# Side-chain edits in a minibinder against a Methylobacterium phage tail protein

The target is a phage tail protein, or possibly one domain of it, from an unclassified Methylobacterium.

Target sequence: MLNLSPAPTEPTWIDLMEGVRLQIRPRSIVHILVSREAAGKAYIEERDAGLLDEASDLRATTAMVIRYARAVIADWSGIGDTNGDPAPVTPENVDALMARWDAYERFDQLVFTPALNANAGQSVDAAA

Starting minibinder sequence: MSYKEFIRKLRRLLYEAFGTTDEKELAELVDKSTELMVEYARENKPSFDINEVYARAAYLKSVPGLSKADIVEQLYLWAKKELPENQ

All structures and outcomes here are computed predictions, offering plausible estimates of binding rather than measurements.

## 1. F18E and Q74F

With F18E and Q74F, the design scores far below the starting binder, which remains the working design. Originally, binder Phe18 rests against target Arg36, while binder Gln74 lies against target Ala120 and Val124 and hydrogen-bonds to the Ala120 backbone. Phenylalanine cannot make that bond, and glutamate offers less nonpolar surface than a ring. Either loss could matter, but the variant cannot be placed reliably on the target.

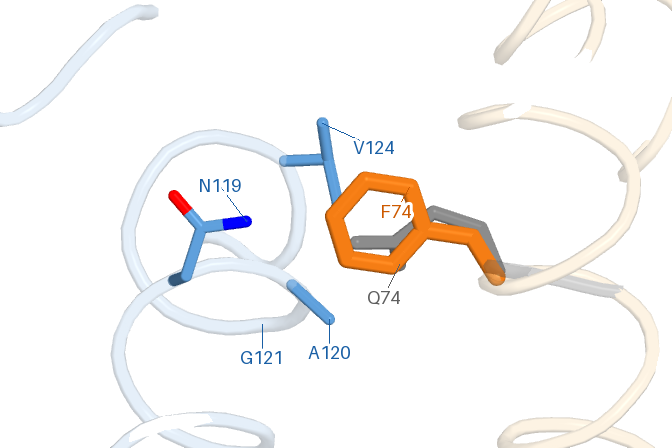
Q74F is overlaid on the earlier pose near target Ala120 and Val124, with the old side chain gray, the new one orange and target residues blue. Each close-up shows one of several predicted models, with close polar atoms joined by dashes; the text goes by what most predictions agree on, which may be fewer bonds.

## 2. R11K and R56E

The pair R11K and R56E comes out far behind in the prediction. In the working design, binder Arg11 forms a salt bridge with target Asp57, and binder Arg56 forms another with target Asp125. Lysine keeps the first charge but has shorter reach, while glutamate would face an acid with an acid. The modelled placement is uncertain, so both explanations remain inferences.

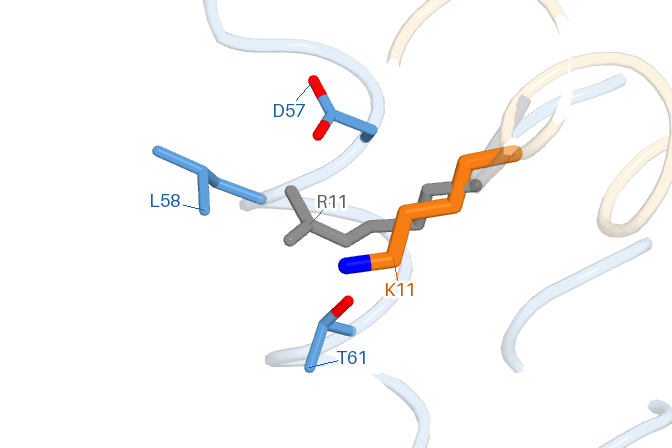
R11K is shown beside target Asp57, Leu58 and Thr61.

## 3. F18R and R56Q

A design carrying F18R and R56Q scores far below the working design. The first edit replaces the ring beside target Arg36 with a potentially repulsive positive charge. The second removes the charge that pairs with target Asp125. No dependable complex emerges to show which matters more.

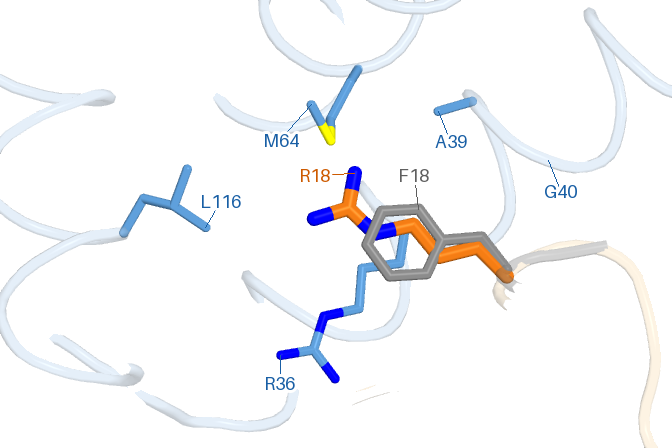
F18R is overlaid on the earlier pose near target Arg36, Met64 and Leu116.

## 4. Y15S and F18E

Combining Y15S with F18E leaves the design far behind in the prediction. Binder Tyr15, in helix 1, normally spreads across target Ala39, Tyr43, Asp57, Ala60, Thr61 and Met64, and hydrogen-bonds to Thr61. Serine is too small to fill that space, and the ring beside target Arg36 disappears as well. Losing so much aromatic surface may explain why no trustworthy pose is found.

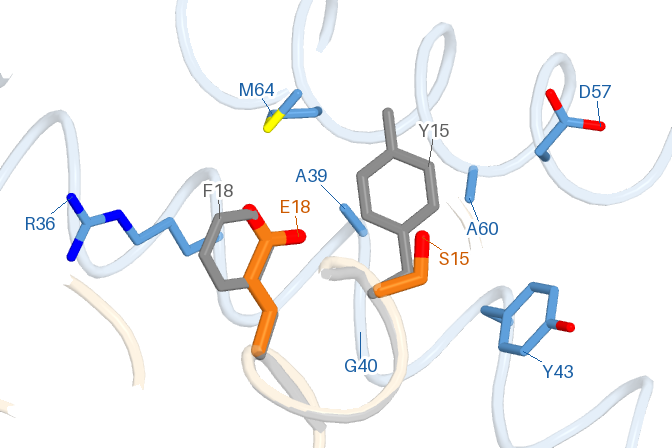
Y15S and F18E are overlaid on the earlier pose near target Arg36, Tyr43, Asp57 and Met64.

## 5. R12N and L77F

With R12N and L77F, the design scores above the starting binder and becomes the working design. Binder Asn12 keeps arginine's contact with target Tyr43 but gives up its hydrogen bond to the backbone of target Asp53. In helix 4, binder Leu77 only grazes target Asn117 and Ala120, whereas Phe77 settles against target Leu116 and Ala120. Binder Gln74 meanwhile loses its close contact with Ala120. The larger ring plausibly covers this nonpolar patch better, although the two edits are not separated.

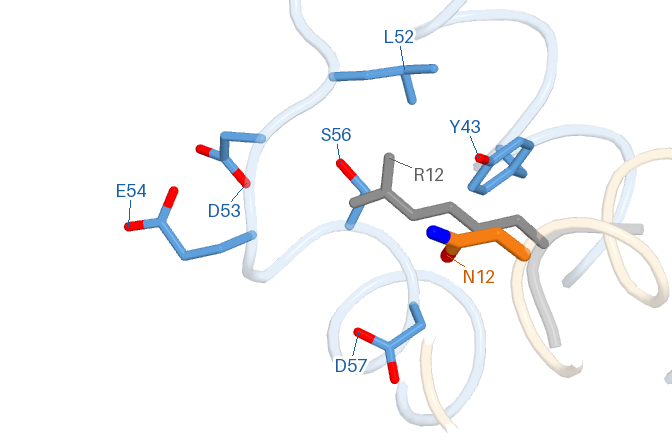
R12N is shown near target Tyr43, Asp53 and Asp57.

## 6. R11S and R56H

The edits R11S and R56H put the design far behind the new working design in the prediction. Serine cannot reproduce binder Arg11's salt bridge to target Asp57, and histidine, shorter and mostly neutral, is an unlikely substitute opposite target Asp125. Both charge pairs are probably lost, though the pose is too doubtful to confirm it.

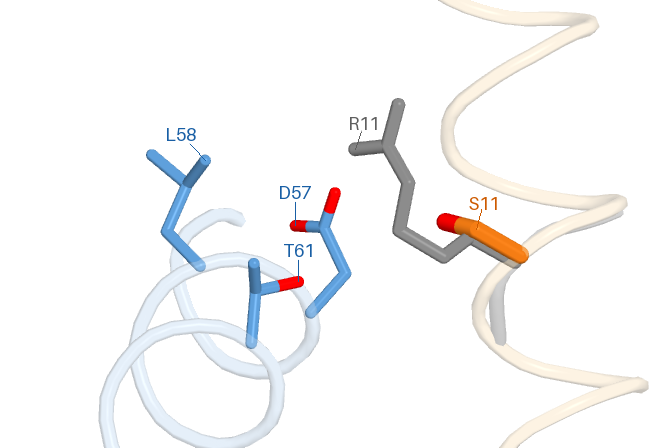
R11S is overlaid on the earlier pose beside target Asp57, Leu58 and Thr61.

## 7. G19Y and L66W

Introducing G19Y and L66W gives a design that scores far below the working design. Binder Gly19 just brushes target Gly40 and Ile44, and Leu66, in a binder loop, rests against target Val124. Both edits add considerable bulk where the chains already meet. Crowding is a reasonable guess, with no reliable complex to check it against.

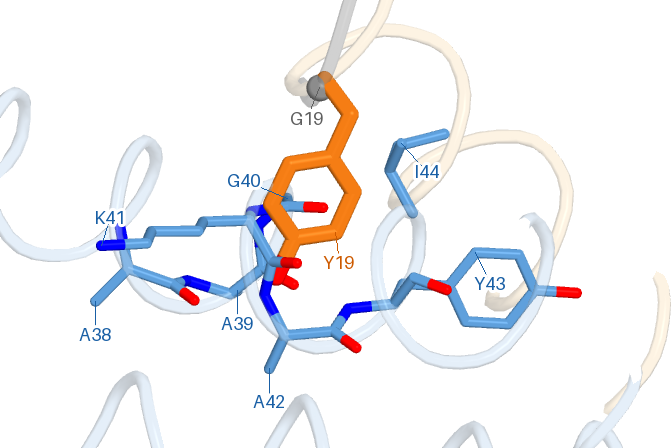
G19Y is overlaid on the earlier pose near target Gly40, Tyr43 and Ile44.

## 8. E16L and A58E

The design with E16L and A58E comes out ahead in the prediction, and both edits pass into the working design. Binder Glu16 lies against target Tyr43 and Arg47 and forms a salt bridge with the latter. Leu16 keeps both contacts without the charge, and binder Asn12 gains a hydrogen bond to Tyr43. Leucine may suit the tyrosine ring and the arginine's hydrocarbon stem. Binder position 58, in helix 3, has no consistent contact with the target before or after, so any contribution from it is unexplained.

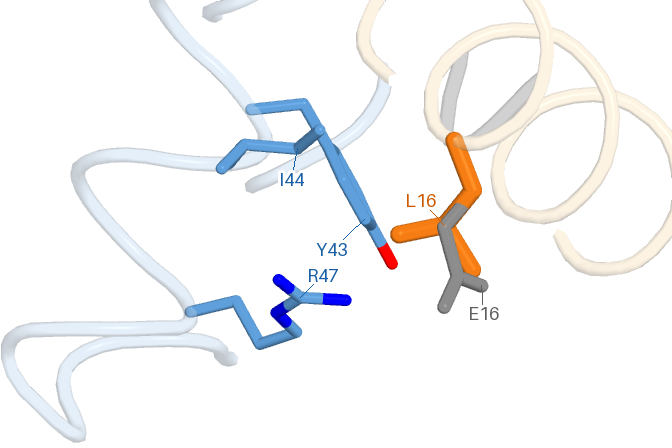
E16L is shown beside target Tyr43, Ile44 and Arg47.

## 9. E73L and Q74N

Adding E73L and Q74N yields a design that scores above the working design and replaces it. Binder position 73 trades a salt bridge with target Arg36 for nonpolar contact with target Leu116 and Ala120. Binder Gln74, by now only skimming target Ala120 and Ser123, gives way to an asparagine resting on target Val124. Binder Leu66 also gains contact with target Ser123, and binder Phe77 with target Asn117. Together the edits appear to seat helix 4 more snugly, while binder Asp70 still pairs with target Arg36.

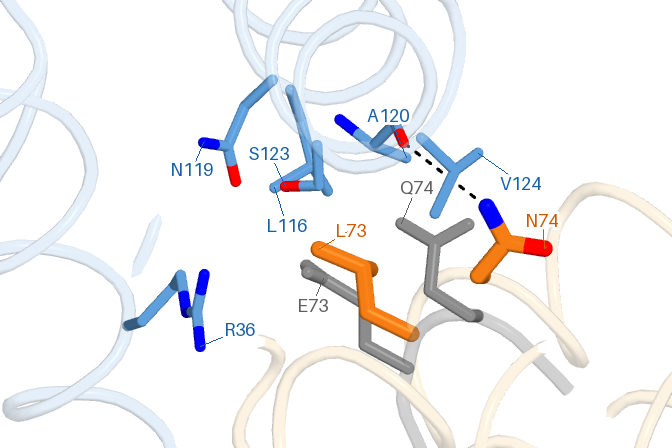
E73L and Q74N are shown near target Arg36, Leu116, Ala120 and Val124.

## 10. Y59L and F77S

With Y59L and F77S, the design comes out behind in the prediction, and neither edit is kept. Binder Tyr59 makes only glancing contact with target Val124 and Ala128, whereas Leu59 sits against target Ala127, and binder Arg56 gains contact with Val124. However, Ser77 retains just a faint touch on target Ala120, where Phe77 covers Leu116, Asn117 and Ala120. The lost ring probably outweighs the new contacts, consistent with the earlier gain that accompanies L77F.

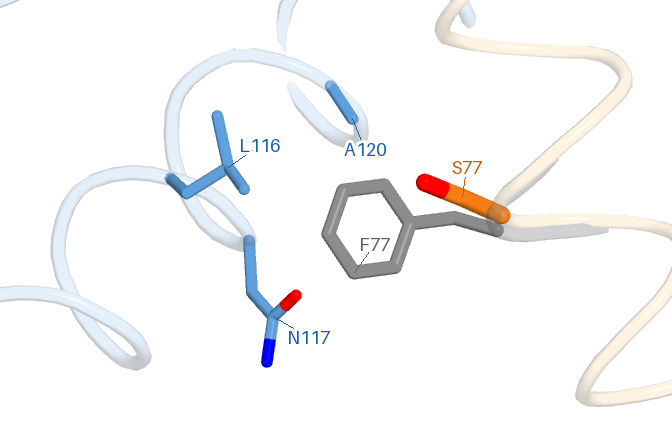
F77S is shown beside target Leu116, Asn117 and Ala120.

## 11. R11Q and G19D

The combination of R11Q and G19D scores far below the working design. Glutamine can hydrogen-bond but lacks binder Arg11's charge for pairing with target Asp57. Aspartate introduces both charge and volume near target Gly40 and Ile44. Either could disturb helix 1, but the variant's position on the target is unresolved.

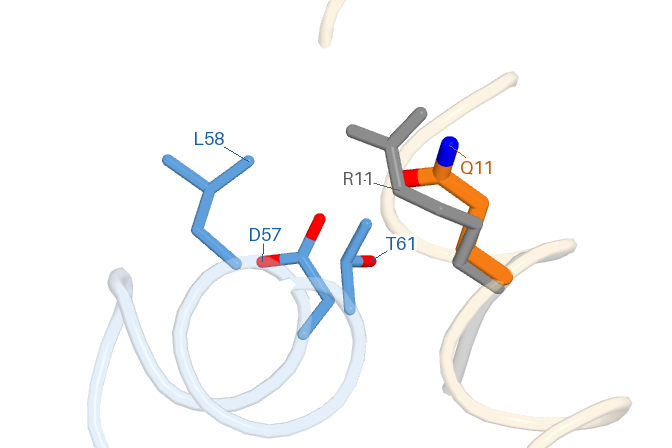
R11Q is overlaid on the earlier pose beside target Asp57, Leu58 and Thr61.

## 12. L16Q and D70T

A design bearing L16Q and D70T falls far behind in the prediction, with no credible pose. Glutamine makes the contact with target Tyr43 and Arg47 more polar, although earlier designs accommodate glutamate there. Threonine removes the charge of binder Asp70, which since E73L provides the remaining salt bridge to target Arg36. That loss may be the more serious one.

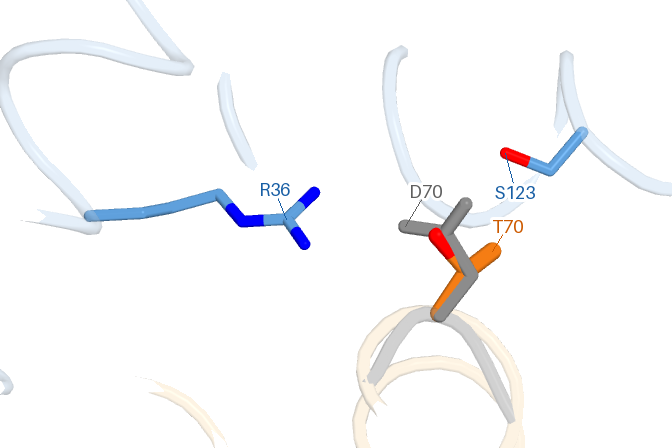
D70T is overlaid on the earlier pose near target Arg36 and Ser123.

## 13. D70L and L73N

With D70L and L73N, the design scores far below the working design. Leucine cannot replace binder Asp70's salt bridge to target Arg36, and asparagine puts a polar amide where binder Leu73 meets target Leu116 and Ala120. Both positions seem mismatched to their partners, though the complex is too uncertain to assign new contacts.

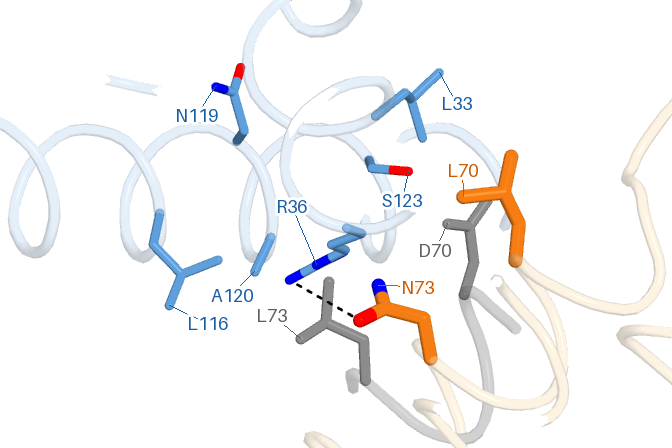
L73N and D70L are shown near target Arg36, Leu116 and Ala120.

## 14. Y15F and L16E

Together, Y15F and L16E come out far behind in the prediction. The binder shifts: Phe15 leaves the site that Tyr15 fills and meets target Ile29, while Glu16 has no lasting contact in place of Leu16's with target Tyr43 and Arg47. Binder Arg8 also parts from target Asp57, and binder Leu66 from target Ser123. Since Glu16 is compatible with the original pose, suspicion falls on the missing tyrosine hydroxyl and its bond to target Thr61, but that edit is not isolated.

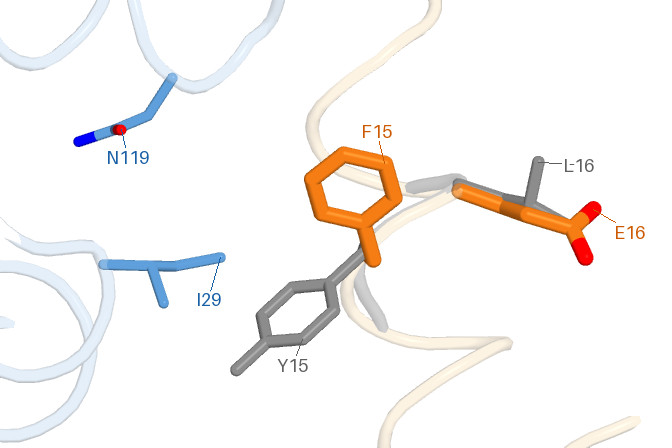
Y15F and L16E are shown near target Ile29 and Asn119, with the old binder overlaid on the new pose.

## 15. R11P and A69G

The design containing R11P and A69G scores far below the working design. Binder Pro11 scarcely reaches target Asp57, so the salt bridge is gone, and binder Arg8 loses contact with that residue too. Binder Gly69, like alanine before it, only grazes target Arg36. A new contact between binder Phe18 and target Met64 does not compensate. Proline and glycine both tend to destabilize helices, which may compound the lost charge.

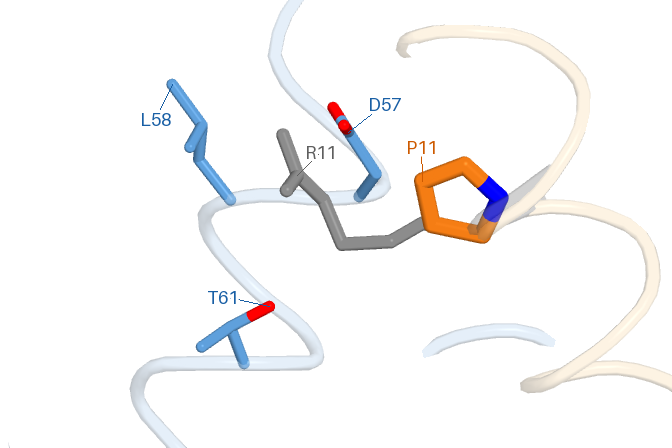
R11P is shown beside target Asp57, Leu58 and Thr61.

## 16. Y15F and L16K

Pairing Y15F with L16K leaves the design far behind in the prediction. Phenylalanine again lacks the hydroxyl that bonds to target Thr61, and lysine brings a positive charge to where binder Leu16 meets target Arg47. The missing bond and charge repulsion are both plausible causes, but no convincing pose is available to distinguish them.

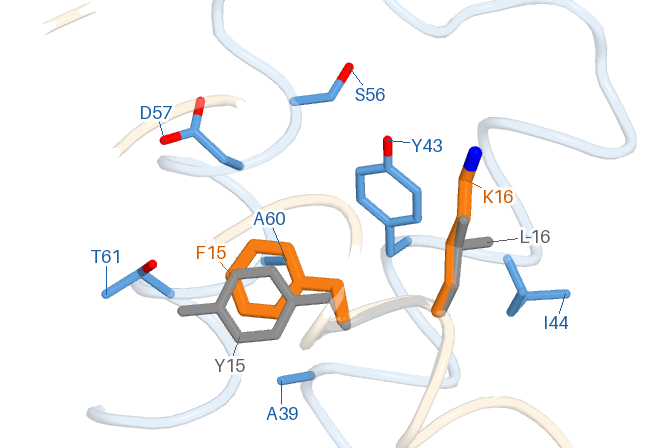
Y15F and L16K are overlaid on the earlier pose near target Tyr43, Asp57 and Thr61.

## What the predictions favor

The best overall is design 9, which carries R12N, E16L, A58E, E73L, Q74N and L77F. It scores far above the starting binder, and its interface is predicted with confidence.

Final sequence: MSYKEFIRKLRNLLYLAFGTTDEKELAELVDKSTELMVEYARENKPSFDINEVYARAEYLKSVPGLSKADIVLNLYFWAKKELPENQ

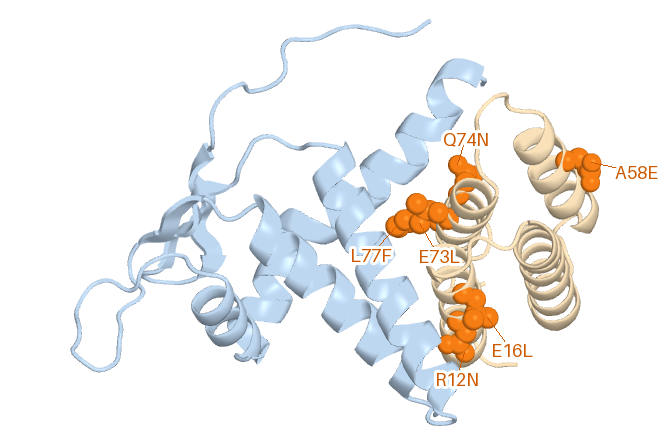
The final complex shows the target in pale blue, the binder in pale orange and side chains that differ from the start as orange spheres.

In binder helix 1, the predictions favor tyrosine at 15, with its ring against target Tyr43 and Met64 and its hydroxyl bonded to Thr61. Around it they favor arginine at 11 for target Asp57, a small amide at 12 for Tyr43, leucine at 16 against Tyr43 and Arg47, and phenylalanine at 18 beside Arg36. Binder Glu25 supplies a salt bridge to target Arg47 in the final model.

In binder helix 4, they favor aspartate at 70 for target Arg36, with nonpolar Leu73 and Phe77 covering target Leu116 and Ala120. Binder Leu60, Leu66 and Asn74 gather around target Val124.

Because edits always come in pairs, each single-position preference is an inference. With that caution, the predictions argue against replacing binder Arg11, Tyr15, Phe18 or Asp70, enlarging Gly19 or Leu66, or putting small polar residues at 73 and 77. Every design that replaces binder Arg56 also falls far behind, although its salt bridge is absent from the final interface. The favored binder keeps its tyrosine anchor and its charge pairs with target Asp57 and Arg36, and extends nonpolar contact around them.